Fitting a small helical binder to a carboxyltransferase domain

This site poses a mixed chemical problem. Leucine, isoleucine and tryptophan side chains lie among arginines, glutamates and polar amides, so a binder has to cover greasy surface without leaving polar groups stripped of water and partners. The target is a carboxyltransferase domain-containing protein from Verrucomicrobiota, possibly just one domain of it. Every structure and effect described here comes from computer prediction, not measurement.

Target sequence: MQLNVTGAGFLTTIQDFGRVGFRQFGVSSGGALDRHALRIANLLAGNEENTAGLEITHGNVRVRFNDERIICWCGGDYDVQIGTRLIPAGHSTLVSASDDLSISGPRHGCRGWLAISGGINVATVLDSRSTDLRGNFGGLDGRALRDGDIVPLSENSERTNVWIDNLRMERIAQWSAPQT

Starting binder, 65 residues: MDLYAEIIKALVKVIQEYEKESKDGGDEDKKFLKRILKNAQKRYKVYQKNKKKKEEEEEEEEEEH

Predicted structure:
Amino acid sequence: MQLNVTGAGFLTTIQDFGRVGFRQFGVSSGGALDRHALRIANLLAGNEENTAGLEITHGNVRVRFNDERIICWCGGDYDVQIGTRLIPAGHSTLVSASDDLSISGPRHGCRGWLAISGGINVATVLDSRSTDLRGNFGGLDGRALRDGDIVPLSENSERTNVWIDNLRMERIAQWSAPQT
Amino acid sequence: MDLYAEIIKALVKVIQEYEKESKDGGDEDKKFLKRILKNAQKRYKVYQKNKKKKEEEEEEEEEEH
């Protein structure tokens, strides 16, 4: 179970809420919604709010999954696509193993957050999976992602599998009654 | 508890926290949060309808002897 990074973008890191002590001292320089973007993406991917996902600072990010996942993205005004299908921010989306997910932009300097059902399964360091670029620890080898990286994913929960089944039913209903 | 119900409850909490933290929140942020909640509620209604119909079909099959 893995995420294949075919394009890593300008600066993409594995992040959760980070280390608790650091959070006590910081207020995000972004808008109030930026503090909640990872929470929203995680909830809509069927995850707990603090599940590790990808923080994206500029595209072009391209990833593939080797199994079926729910994804959700949130943040700046990125263009997110599966093939030619545009994926709105805050929209729970079923992704198949053969699908290419691409993330380009943003049109304005903001971060993007990608949550994947099950979450990113890298080691915890000091109770967090977040990448610390200054200290070179956490995330994937303490660094930003690179083209060709393989990022391990946790297994989808039973609860998430029920939701996957429902999203399959939504896709089947849309196919049976196509609309313009 | 139903996963959709949990997500809707959590989204309401996030919206409440956003409103508490923002003195003069942007119209676009508020529109985005309301759209997300409305979409989740709509999907929940569809899910509940499909689940009920499937249960009725299973009951009808068990009664056919």

The binder presents two helices. On the first, Leu3, Tyr4 and Ile7 gather around target Trp163, Ala10 and Val14 cover target Leu43 and Ile40, and Glu6, Glu17 and Glu21 pair with target Arg159, Arg39 and Arg35. On the second, Phe32 and Ile36 meet the target loop containing Ala89 and Gly90, while Arg43 pairs with target Glu170. Each mutant is made from, and compared with, the best design so far, called the working design.

As a quick check, is I36L a gain, a loss or a wash?

Result: A large predicted loss. Ile36, on the binder's second helix, rests against target Gly90, whereas the leucine mutant cannot be placed on the target with confidence. The two side chains are equal in size but branch at different carbons, so shape may matter more here than greasiness. Ile36 stays.

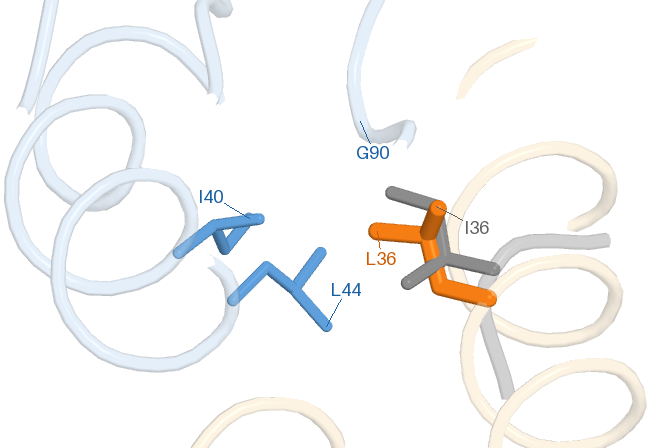
I36L near target Ile40, Leu44 and Gly90, with the old side chain in gray, the new one in orange and target residues in blue. The close-ups each come from a single predicted structure, whose polar contacts are dashed; some don't hold up in repeat predictions, and the text doesn't count them.

Should we worry that N50R might wreck binding?

Result: No, it is predicted to enhance it. Asn50, farther along the second helix, has no lasting contact with the target. Arginine hydrogen-bonds to target Asn166 and lies against Met169. Its length probably supplies the missing reach, with a polar tip for the amide and a hydrocarbon stem suited to methionine. N50R enters the working design.

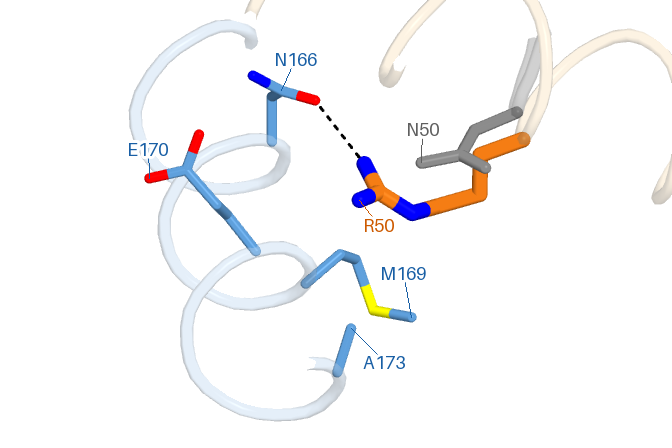
N50R with target Asn166, Met169, Glu170 and Ala173.

Could D29T weaken the interaction with the target?

Result: Yes, it likely weakens it greatly. Asp29, early in the second helix, touches target Leu33, and threonine keeps no regular contact. On the first helix, Tyr18 also leaves target Ala32 and Leu33, and Glu21 loses its salt bridge to target Arg35. The mutation seems to unsettle this whole end of the interface in the present pose, and it is set aside.

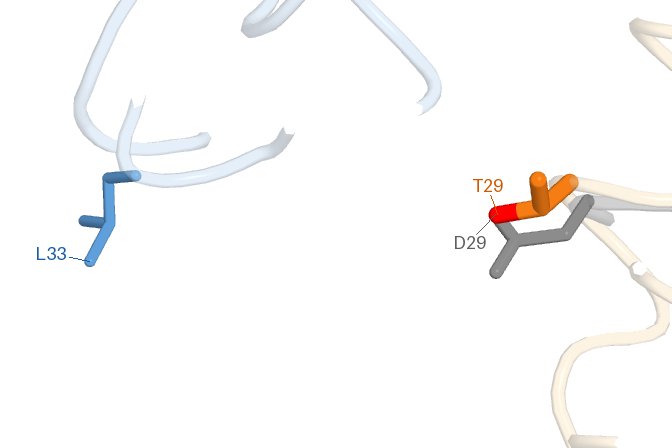
D29T beside target Leu33.

In deciding what to keep, should we expect the mutant with L11A, E21R, D29N and R50I to bind worse than the working design?

Result: Yes, far worse by prediction, with no reliable placement on the target. Binder Leu11 grazes target Ile40, Leu43 and Leu44, and alanine has less reach. E21R puts a positive charge where glutamate engages target Arg35 and His36. D29N removes a charge beside target Leu33, and R50I removes the group that bonds to target Asn166. Any of these could contribute, and none is kept.

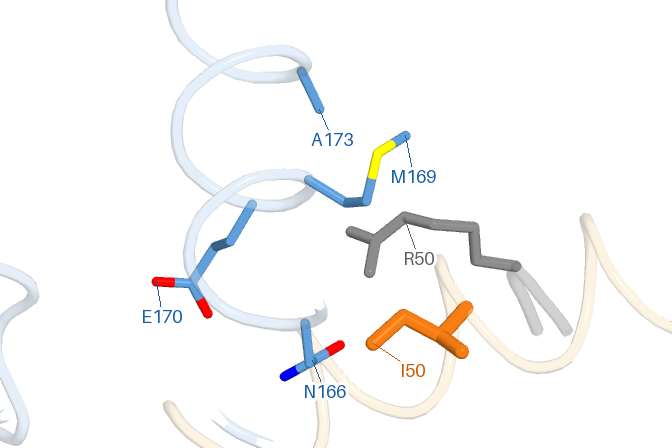
R50I, with the mutant laid onto the earlier design's pose, near target Asn166, Met169, Glu170 and Ala173.

Is Y18D deleterious to binding?

Result: Yes, it is predicted to be deleterious. The ring of Tyr18, on the first helix, covers target Ala32, Leu33 and His36. Aspartate still touches His36 and forms a salt bridge with target Arg35, but leaves the other two. Binder Glu21 loses its hydrogen bond to His36, and Asp29 shifts from target Leu33 to Gly31 and the Ala32 backbone. The new charge pair apparently cannot repay the loss of a broad aromatic surface, so Tyr18 stays.

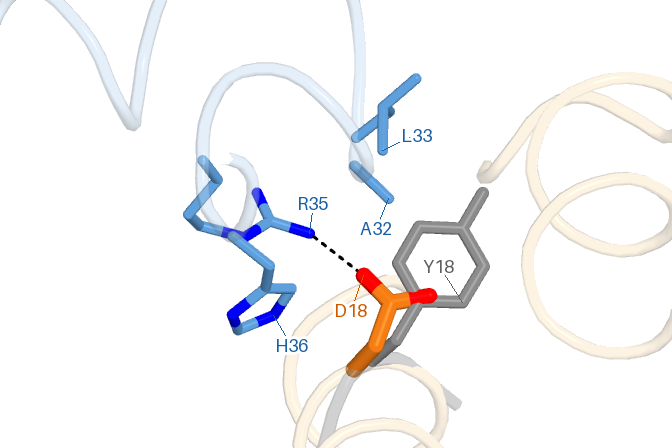
Y18D among target Ala32, Leu33, Arg35 and His36.

Where does I7S fall: gain, loss or wash?

Result: A predicted gain. Ile7, on the first helix, packs against target Leu43 and Trp163. Serine still touches the tryptophan and adds a hydrogen bond to the Leu43 backbone. Nearby, the backbone of binder Met1 bonds to target Arg159, and Leu3 gains target Gly46 and Thr160. A smaller side chain may let the helix settle closer while satisfying a backbone group that isoleucine can only cover. I7S is carried forward.

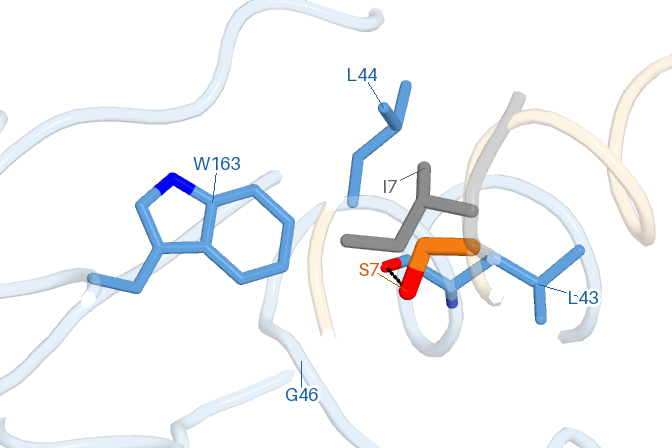
I7S with target Leu43, Leu44, Gly46 and Trp163.

Is there reason to fear that E21D spoils binding?

Result: Yes, binding is predicted to worsen sharply. In the current pose, Glu21 hydrogen-bonds to target His36 from the end of the first helix. Aspartate keeps that bond and adds a salt bridge to target Arg35, while the distant bond from binder Met1 to target Arg159 disappears. These contacts do not explain so large a drop, though aspartate's weaker preference for helices might contribute. Glu21 is retained.

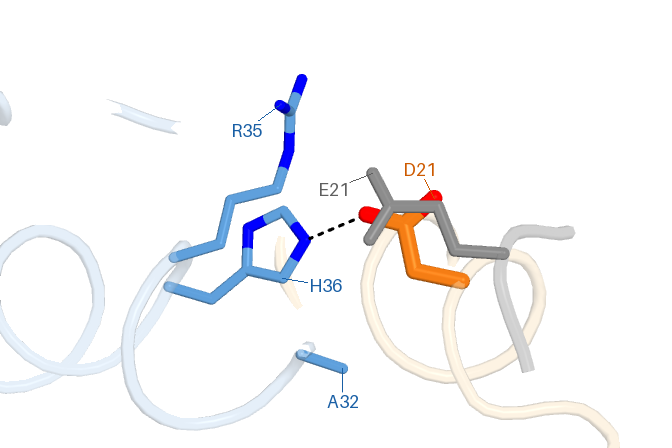
E21D near target Ala32, Arg35 and His36.

Might L3Q loosen the binder's hold on the target?

Result: Yes, a much weaker hold is expected. Leu3, at the start of the first helix, nestles among target Gly46, Arg159, Thr160 and Trp163. Glutamine touches only Arg159, and the binder shifts. Binder Met1 and Glu6 lose their links to Arg159, and Ser7 trades its bond to the target Leu43 backbone for one to Trp163. New packing by binder Tyr4 and Leu11 does not compensate. A polar amide seems a poor filler for this niche, and Leu3 stays.

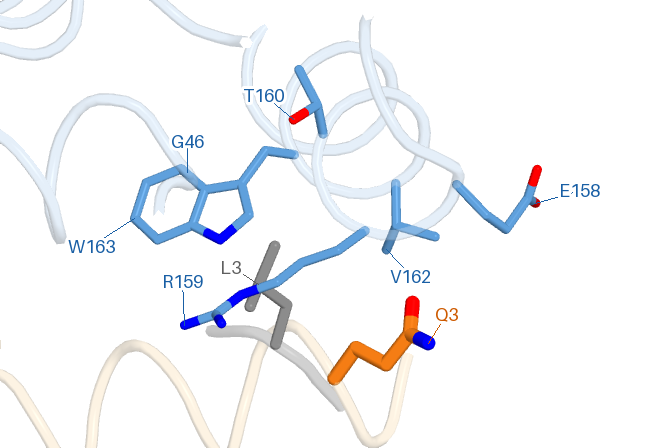
L3Q with target Gly46, Glu158, Arg159, Thr160, Val162 and Trp163.

Should the D2V mutant bind worse than the working design?

Result: Yes, the prediction is far worse. Asp2, just ahead of the first helix, only brushes target Arg159, and valine has no persistent contact. Binder Met1 loses its bond to Arg159, and Leu3 lifts off target Gly46 and Thr160. Aspartate often stabilizes the start of a helix, so it may matter by positioning its neighbours, or through attraction to the arginine. D2V is dropped.

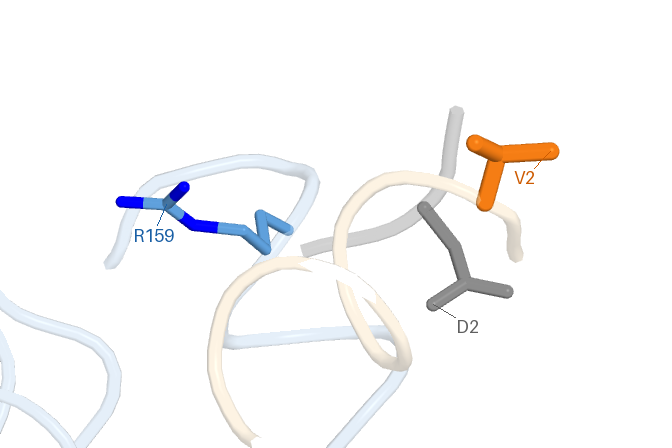
D2V beside target Arg159.

Is the combination of A10Q, S22F, D24H and D29T harmful to binding?

Result: No, it is predicted to be advantageous. Ala10, on the first helix, touches only target Leu43. Glutamine keeps that contact and hydrogen-bonds to target Glu49 and Arg159, as suits an amide that can both donate and accept. Binder positions 22 and 24 make no sustained contact before or after, and Thr29 gives up target Leu33. The pose shifts: binder Met1 releases Arg159, Leu3 moves to target Glu158, and Tyr4 gains target Val162 and Asn166.

Gln10 offers the most visible explanation, but no mutant isolates it. D29T, so costly alone, is accommodated in this company, which suggests that its effect depends on the surroundings. All four mutations join the working design.

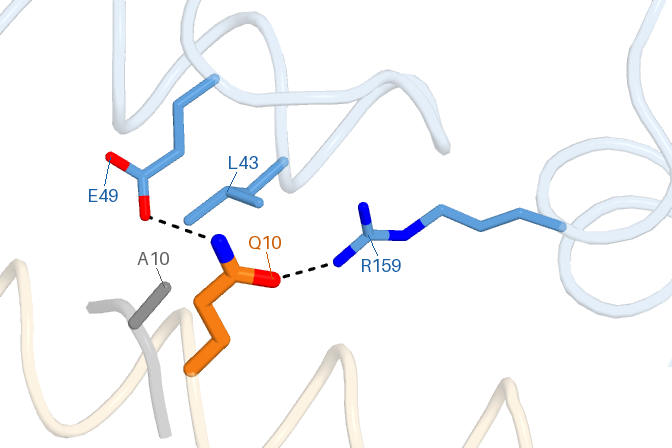
A10Q with target Leu43, Glu49 and Arg159.

Taken together, are L3Y, E21R, F32Y and R50A a gain, a loss or a wash?

Result: A large predicted loss, with no trustworthy pose. L3Y puts a bulky ring beside target Glu158, and E21R reverses a charge that now only skims target His36. F32Y adds a hydroxyl to a ring packed against target Cys74, Ala89 and Gly90. R50A removes the reach to target Asn166 and Met169. Both mutants that combine E21R with the loss of Arg50 fare badly, but neither separates the causes. None of the four is kept.

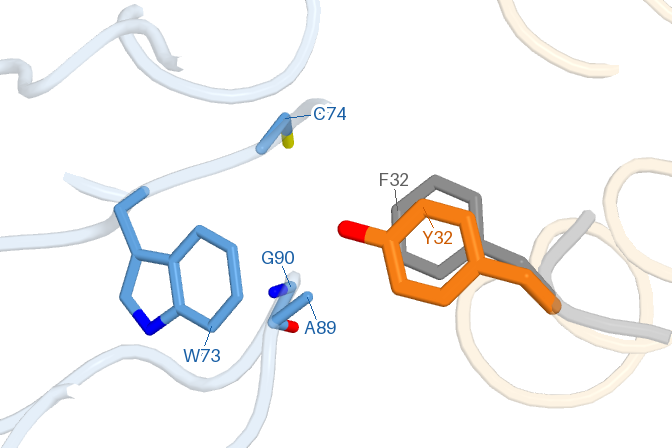
F32Y, with the mutant laid onto the earlier design's pose, near target Trp73, Cys74, Ala89 and Gly90.

Should we be concerned about combining Y4F, I8V, E17D and K30R?

Result: No, predicted binding seems about the same. On the first helix, Phe4 keeps tyrosine's contacts with target Val162, Trp163 and Asn166, and Val8 touches Trp163 as isoleucine does. The shorter Asp17 loses the salt bridge to target Arg39, while position 30, on the second helix, stays out of regular contact. Binder Ser7 gains packing on Trp163 as Gln10, Ile15 and Tyr47 each lose some. The salt bridge appears dispensable here, unless the other mutations offset its loss. The working design is unchanged.

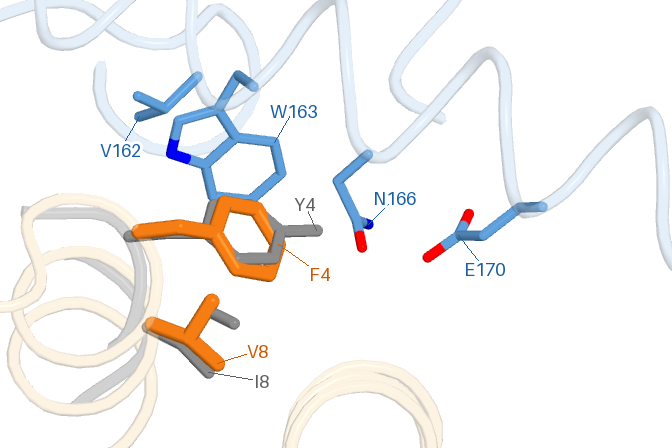
Y4F and I8V near target Val162, Trp163, Asn166 and Glu170.

Could V14P weaken the interaction?

Result: Yes, it likely weakens it severely. Val14 sits midway along the first helix against target Arg39 and Leu43, and proline touches both as well. However, binder Tyr4, Ile8 and Gln10 lose packing on target Val162, Trp163 and Leu43, respectively, despite new contacts by binder Ser7 and Arg43. Proline lacks the backbone hydrogen that a helix needs, so it probably distorts the support for these side chains. Val14 stays.

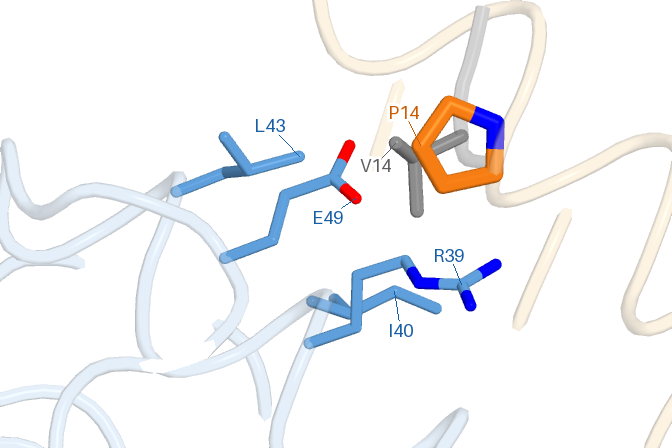
V14P with target Arg39, Ile40, Leu43 and Glu49.

Would a mutant carrying V14I, Y18F, R43L and R50M be expected to bind worse than the working design?

Result: Yes, much worse, and its modelled position is too uncertain to interpret. V14I adds bulk against target Arg39 and Leu43. Y18F removes the hydroxyl that now bonds to target Asp34. Binder Arg43 lies against target Trp163 and pairs with Glu170, a pairing leucine cannot make, and R50M gives up the polar tip that meets target Asn166. Losing three polar links at once plausibly explains the result, though the blame cannot be divided. The mutant is discarded.

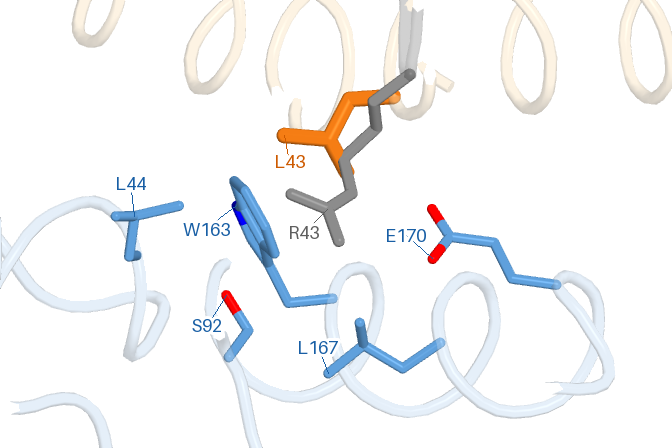
R43L, with the mutant laid onto the earlier design's pose, near target Leu44, Ser92, Trp163, Leu167 and Glu170.

Is Y4F on its own deleterious to binding?

Result: No, it is predicted to be neutral. Both rings pack against target Val162, Trp163 and Asn166. Binder Ser7 gains packing on Trp163, while Tyr47 loses its contact with Asn166. The ring appears to do the work in this pose, with little help from the hydroxyl. With nothing gained, Tyr4 stays.

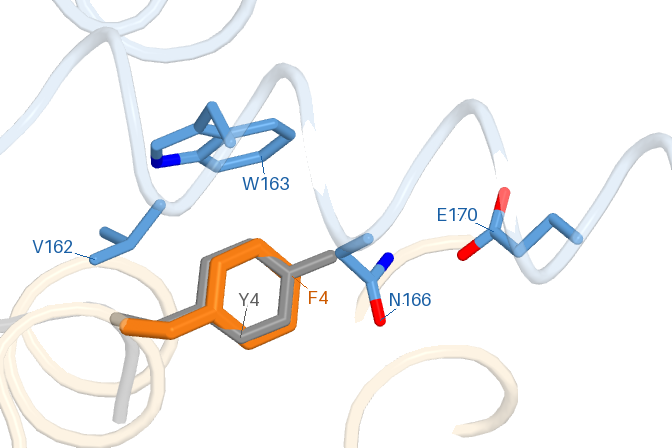
Y4F with target Val162, Trp163, Asn166 and Glu170.

The best design overall carries I7S, A10Q, S22F, D24H, D29T and N50R. It is predicted to bind far better than the starting binder, and its interface is modelled with confidence.

Final sequence: MDLYAESIKQLVKVIQEYEKEFKHGGDETKKFLKRILKNAQKRYKVYQKRKKKKEEEEEEEEEEH

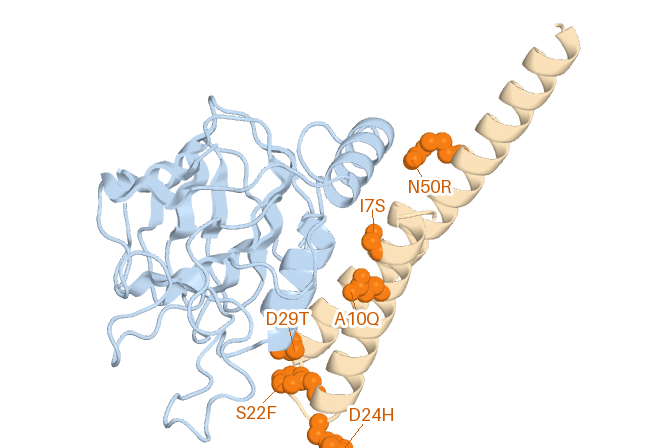
The whole final complex, with the target in pale blue, the binder in pale orange and side chains that differ from the start as orange spheres.

For this target, the predictions favor an unbroken first helix with an aromatic ring at binder position 4, either tyrosine or phenylalanine, and a small polar serine at 7, both beside target Trp163. Leu11, Val14 and Ile15 cover the greasy patch of target Ile40, Leu43 and Leu44, and Tyr18 adds a broad ring over target His36. On the second helix, Phe32 meets the target's Ala89 and Gly90 loop, and position 36 prefers isoleucine to leucine.

Around that core, the predictions favor long polar side chains that reach partners. The clearest case is Arg50, at target Asn166 and Met169. Gln10, between target Glu49 and Arg159, and Arg43, at target Glu170, fit the same pattern, although neither is tested alone.

The changes to avoid, by prediction, are valine at binder position 2, glutamine at 3, proline at 14, aspartate at 18 or 21, and D29T without its companion mutations. An added salt bridge is no guarantee of better predicted binding: both mutants whose new side chain pairs with target Arg35 fall behind.